# Designing a minibinder against type III pantothenate kinase

The target is a type III pantothenate kinase, or possibly one domain of it, from an unclassified Candidatus Omnitrophota bacterium. The binder is a helical miniprotein of 91 residues. Every structure and binding effect described here is a computational prediction, not a measurement.

Target sequence: MRYSSKSLGADRLVNLYGARLLYKAPCLIVDFGTAITFDYLSRSGTFEGGLICPGVELSAKALSEKAALLPSLTKIEAARSLLGRGTKAAMCAGLLNGFGALADGLIDRFRKEYDRQIKVIATGGFSTRIAPYVHRIDVVDPLHTLKSLALIYKNEVGEA

Starting binder: MEDEFSFLNIFFLPEFAEILMEIEENAESDEEFFDVLEELLDEISFDPVSESFKEKAKEVFEGAKKNEDDKYEVLSELANVFLEFLVERRR

Co-folded model of the target and the binder:
């Protein structure tokens, strides 16, 4: 089933446009932003759909605000090991390793179900911080949305 | 394809995106990146709609200082603010 461009969020539309020009299909764009989005371009270059998950920082905020016995977490610090020493360390390790495993698991499912040769591009504001915890990413480009916006202008509007 | 992007306000977009990427490429540290970006936002004068964008961009910048966000988190948030601004202006 295909999404209409009018029902798709502008950020996802822009990222898909840039991905078609910058990478060979099939590809999967994983945007580690406010939400984590997975958008699949099939071998024909057609957007067939994707997934939306809560983002890492959104989840950290929810954990801090909704779990009465947990401290506030103002910053997600890098995890030095899988196990955290202390409550804040356990929260950071769980968020980073947990969302890394989530991304890896979903990427594996996309490759198994649709195409084993999917190229995975990670972007979004949290992409560089999560990258050490995600092992199925082929390209990390935190500037993908900006590059895509520039390409849309160049190609769709025309320059003088 | 042209219909998919008819909602974008295009006169400001490519210059700003290219300037942001140029600052990222040339800054030798995150501190220098933030100093140059802050100066850019203070120096640029735009129409009233662009002043609203500048206010939101400054909010992103101040939030980043509080949260100790890196330059890529700020760049991503600015891109999203810019998209939000362009979509709203379309209509």

The site includes a largely hydrophobic target helix bearing Leu146, Leu149 and Tyr153, and another bearing Leu13 and Tyr17. Target loops contribute Gly124, Gly125, Pro142 and Leu143, while Arg20, Glu57 and Arg129 add charge. Each trial is built on and compared with the working design, the best binder so far.

## 1. Met21Ile

Met21Ile makes predicted binding stronger and is carried forward. Both side chains lie in the binder's first helix against target Leu146 and Lys147, so the stiffer, branched isoleucine may simply fit this patch better. Elsewhere, binder Leu83 gains target Val14, while binder Phe5 and Phe7 leave target Leu13.

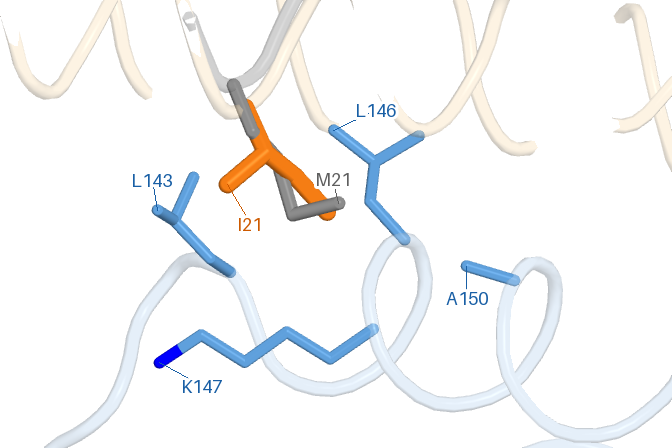
Met21Ile, with the old side chain gray, the new one orange, and target residues including Leu146 and Lys147 blue. Only one of the repeated predictions is pictured each time, with dashes for its possible hydrogen bonds; a bond that most other predictions lack is treated as absent in the text.

## 2. Phe5Met/Glu24Leu/Glu73Arg

With Phe5Met/Glu24Leu/Glu73Arg, computed binding goes down sharply, and the binder cannot be placed reliably. Binder Glu73 normally forms a salt bridge with target Arg129, which an arginine could repel, although the other substitutions may share the blame.

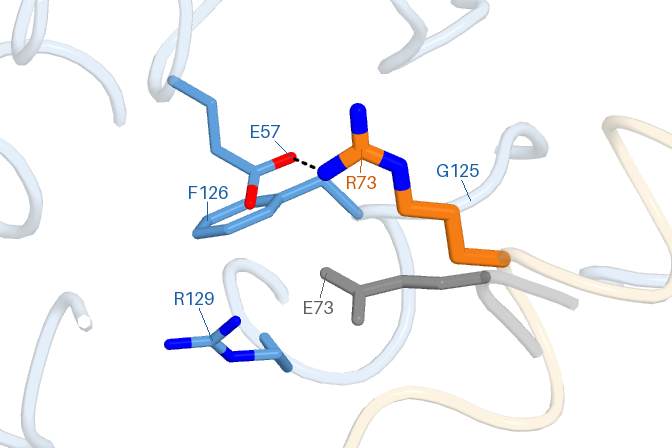
Glu73Arg beside target Glu57 and Arg129.

## 3. Glu24Asp

Glu24Asp is expected to reduce affinity. From the binder's first helix, glutamate rests against target Leu143, whereas aspartate hardly reaches it. The charge is unchanged, so the missing methylene group probably matters.

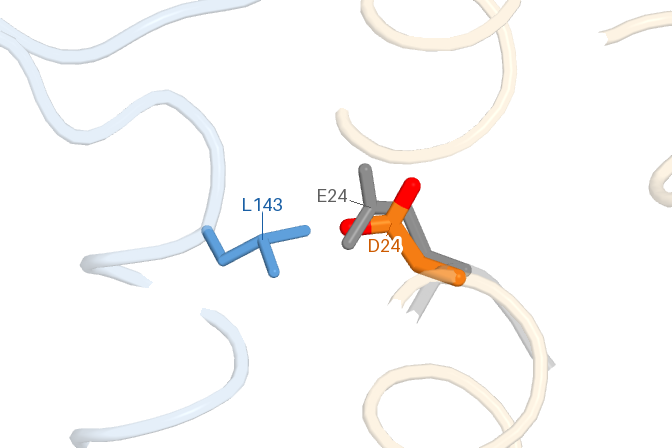
Glu24Asp next to target Leu143.

## 4. Asp3Asn/Glu18Leu/Leu75Tyr

Asp3Asn/Glu18Leu/Leu75Tyr scores far below the working design and yields no dependable bound structure. Before the change, binder Glu18 meets target Ala150 and binder Leu75 meets target Leu146. Tyrosine may be too bulky for the latter spot, but its effect is not isolated.

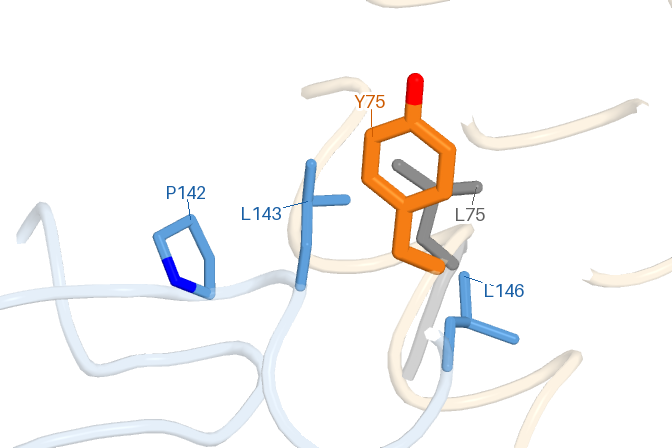
Leu75Tyr with target Pro142, Leu143 and Leu146.

## 5. Tyr72Val

After Tyr72Val, predicted binding is weaker. The tyrosine, in the binder's fourth helix, spans target Thr128, Pro142 and Leu143. Valine keeps Pro142 and finds Gly125 but gives up the others, suggesting that a broad ring covers this surface better.

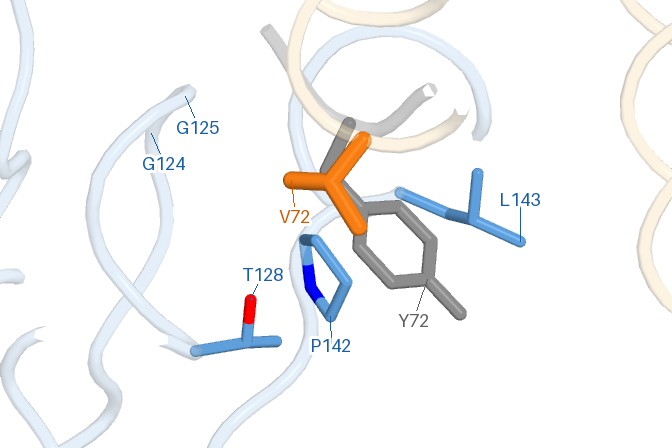
Tyr72Val among target Gly125, Thr128, Pro142 and Leu143.

## 6. Leu20Gln

Leu20Gln is expected to reduce affinity greatly. Leucine in the binder's first helix contacts target Leu146; with glutamine, the binder's placement becomes uncertain. Putting a polar amide against a hydrophobic surface is the likely cost.

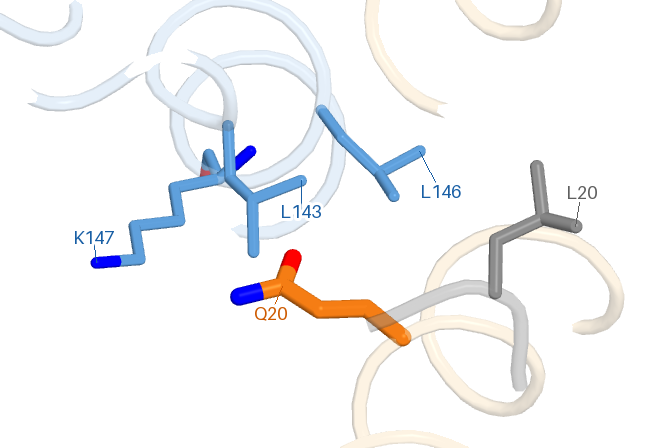
Leu20Gln near target Leu143, Leu146 and Lys147.

## 7. Glu4Met/Ile10Leu/Ser76His

Glu4Met/Ile10Leu/Ser76His scores below the working design. Binder Leu10 firms up a light contact with target Tyr153 and Val157, and binder His76 does likewise with target Gly124 and Gly125. Binder residue 4 loses only a glancing touch on target Leu13, so the contacts do not explain the decline.

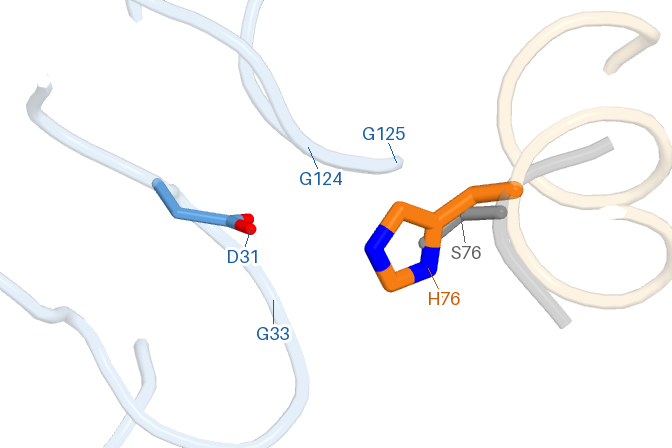
Ser76His beside target Asp31, Gly124 and Gly125.

## 8. Phe11Tyr/Glu24Leu

Phe11Tyr/Glu24Leu makes predicted binding much weaker. Binder residue 11 has no stable target partner either way, and binder Leu24 meets target Leu143 as the glutamate does. The contacts offer no explanation, though Glu24Leu also accompanies the large loss in trial 2.

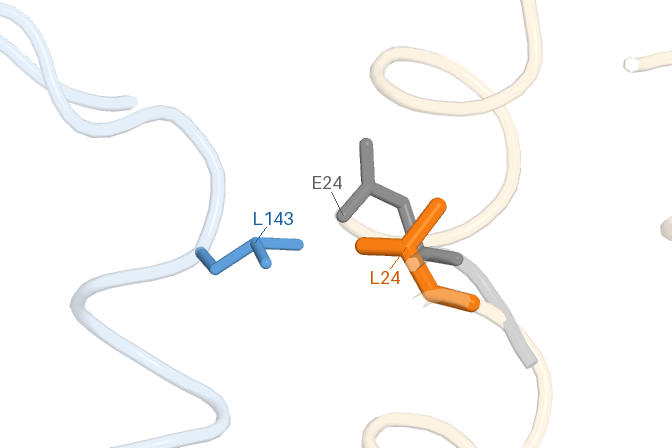
Glu24Leu alongside target Leu143.

## 9. Glu24Ala/Ala79Gly

For Glu24Ala/Ala79Gly, computed binding goes down steeply. Binder Ala24 still reaches target Leu143. In the binder's fourth helix, Ala79 nestles against target Thr145 and Leu146, whereas glycine only grazes Leu146 and Leu149. Removing the methyl group may loosen both interface and helix, though either substitution could be responsible.

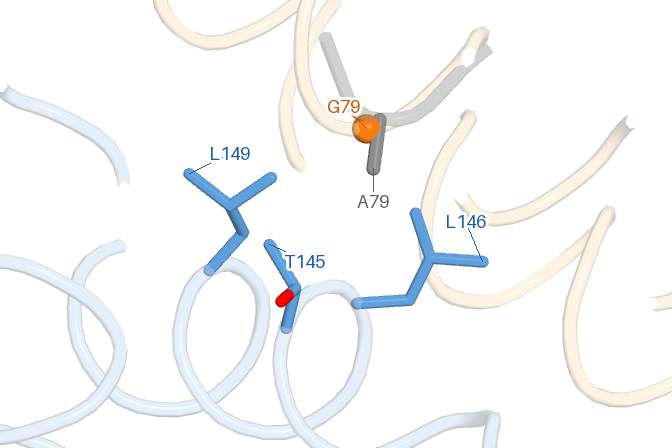
Ala79Gly with target Thr145, Leu146 and Leu149.

## 10. Phe7Leu/Phe11His/Leu75Ala

Phe7Leu/Phe11His/Leu75Ala is expected to reduce affinity. Binder loop positions 7 and 11 make no lasting target contact before or after. Binder Leu75 presses on target Leu146, which alanine merely brushes. That loss may outweigh the new contacts of binder Phe5 with target Leu13 and Val14.

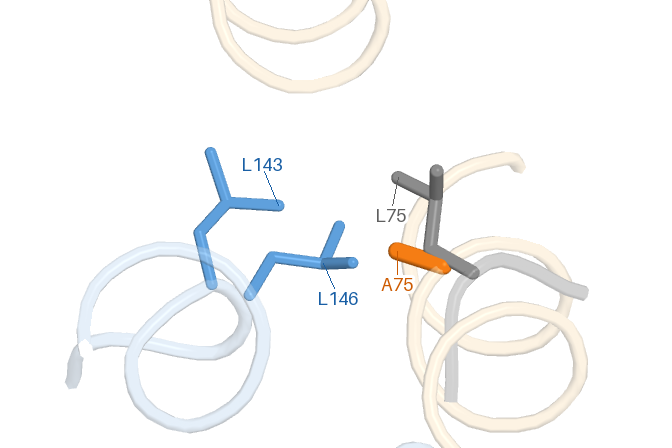
Leu75Ala near target Leu143 and Leu146.

## 11. Phe7Met/Glu73Asp

Phe7Met/Glu73Asp leaves predicted binding about the same and is not kept. Binder residue 7 remains without a steady partner. Binder Asp73 gives up target Gly125 but preserves the salt bridge to Arg129, suggesting that charge matters more than length here.

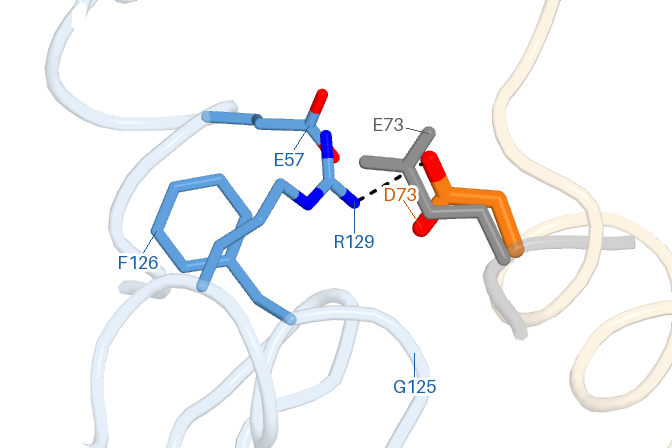
Glu73Asp with target Glu57, Gly125 and Arg129.

## 12. Phe11Arg/Phe82Leu

Phe11Arg/Phe82Leu scores above the working design, and both substitutions are kept. Binder Arg11 gains a faint contact with target Tyr153. In the binder's fourth helix, Leu82 retains target Leu149 but releases Leu146, while binder Phe5 regains target Leu13. Shedding aromatic bulk may let the binder settle better, but neither substitution is tested alone.

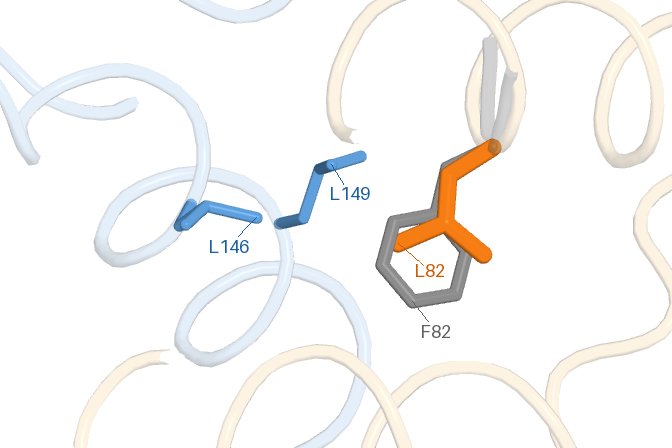
Phe82Leu beside target Leu146 and Leu149.

## 13. Met1Ser/Val36Leu/Ser76Asp

With Met1Ser/Val36Leu/Ser76Asp, computed binding goes up, and all three join the working design. Binder Asp76 keeps serine's hydrogen bond to the backbone of target Gly125 and adds close contact with Gly124 and Gly125, despite the like charge of target Asp31 nearby. Binder residue 1 trades target Tyr17 for a light touch on Glu156, residue 36 stays outside the interface, and binder Phe7 regains target Ala10. The snugger fit at the glycine loop may help, though the credit cannot be assigned.

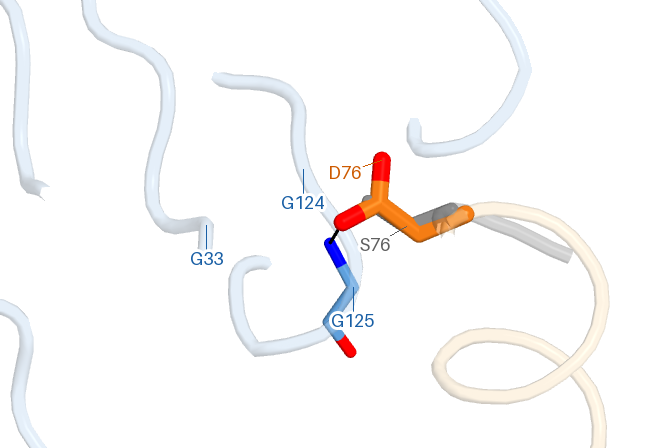
Ser76Asp next to target Gly33, Gly124 and Gly125.

## 14. Asp3Phe/Phe7Leu

Predicted binding is weaker with Asp3Phe/Phe7Leu. In the binder's opening loop, Phe3 newly reaches target Leu13 and Tyr17, but residue 7 loses target Ala10 and Leu13. The salt bridge from binder Glu4 to target Arg20 also disappears, so the new ring may displace more than it adds.

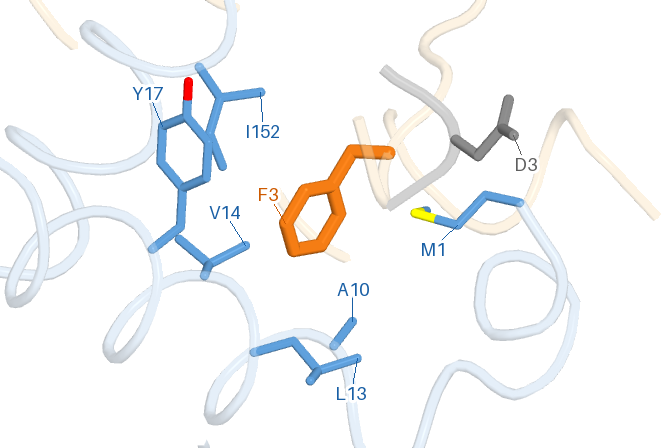
Asp3Phe near target Leu13 and Tyr17, with the old binder overlaid on the new pose.

## 15. Asp3Phe

Asp3Phe alone also scores below the working design. This time the ring, like the aspartate, finds no stable partner, and binder Glu4 again loses target Arg20. Asp3 may therefore help indirectly, by favoring a useful loop shape.

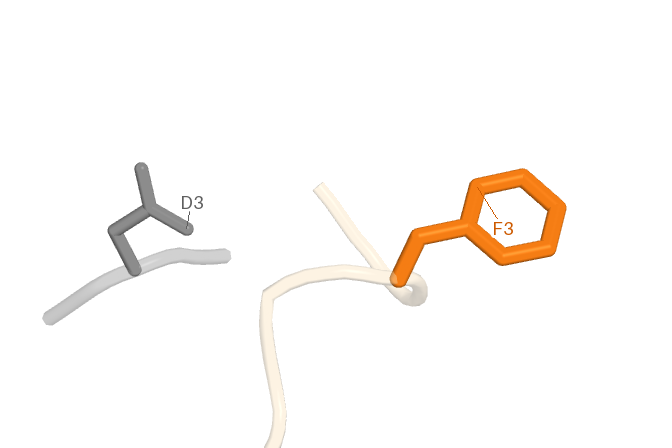
Asp3Phe, with the old binder overlaid on the new pose and no target residue close enough to draw.

## 16. Phe5Asp/Asp70Lys/Tyr72Val

Phe5Asp/Asp70Lys/Tyr72Val is expected to reduce affinity severely. Binder Phe5 lies across target Leu13, Tyr17 and Ile152, a hydrophobic patch that aspartate abandons. Binder Lys70 brings positive charge near target Arg129, and binder Val72 again loses target Thr128. The drop exceeds that of Tyr72Val alone on an earlier working design, suggesting added harm from one or both companions.

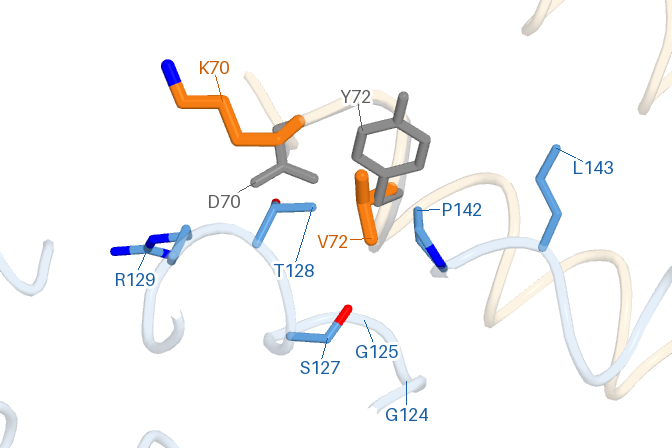
Tyr72Val and Asp70Lys with target Gly125, Thr128, Arg129 and Pro142.

## 17. Glu2Asn

Computed binding goes down with Glu2Asn. Either side chain in this binder loop only skims target Glu156, and binder Pro14 gains target Tyr153. These contacts leave the loss unexplained.

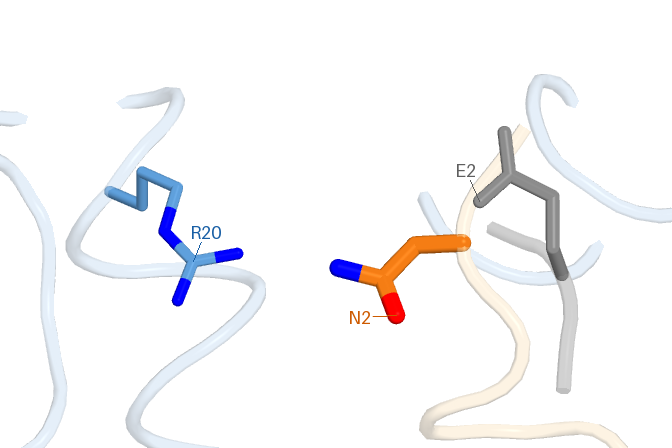
Glu2Asn shown with target Arg20.

## The final design and what the target wants

The best design comes from trial 13 and carries Met1Ser/Phe11Arg/Met21Ile/Val36Leu/Ser76Asp/Phe82Leu. Its predicted binding is far stronger than that of the starting binder, and its interface is modelled with confidence.

Final binder: SEDEFSFLNIRFLPEFAEILIEIEENAESDEEFFDLLEELLDEISFDPVSESFKEKAKEVFEGAKKNEDDKYEVLDELANVLLEFLVERRR

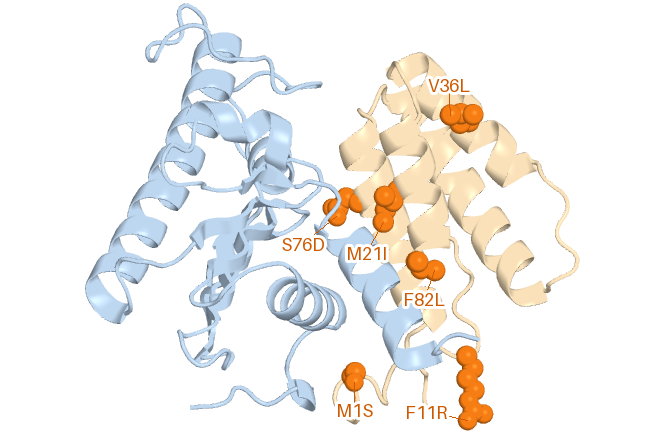
The final complex, with the target pale blue, the binder pale orange and the substituted side chains as orange spheres.

The predictions favor a closely fitted hydrophobic core around target Leu146 and Leu149, supplied by binder Leu20, Ile21, Leu75, Ala79 and Leu82. They also favor aromatic rings at binder position 72, over target Thr128 and Pro142, and probably at position 5, over target Leu13 and Tyr17.

Around this core, they favor acidic binder residues: glutamate at 24 to reach target Leu143, glutamate at 4 to pair with target Arg20, and either acid at 73 to pair with target Arg129. Aspartate at 76 appears compatible with the target's glycine loop.

Single substitutions argue against a polar residue at binder position 20, shorter side chains at 24 and 72, and removing the acids at 2 and 3. Combined substitutions warn, less firmly, against positive charge near target Arg129, a much larger or smaller residue at binder position 75, and glycine at 79.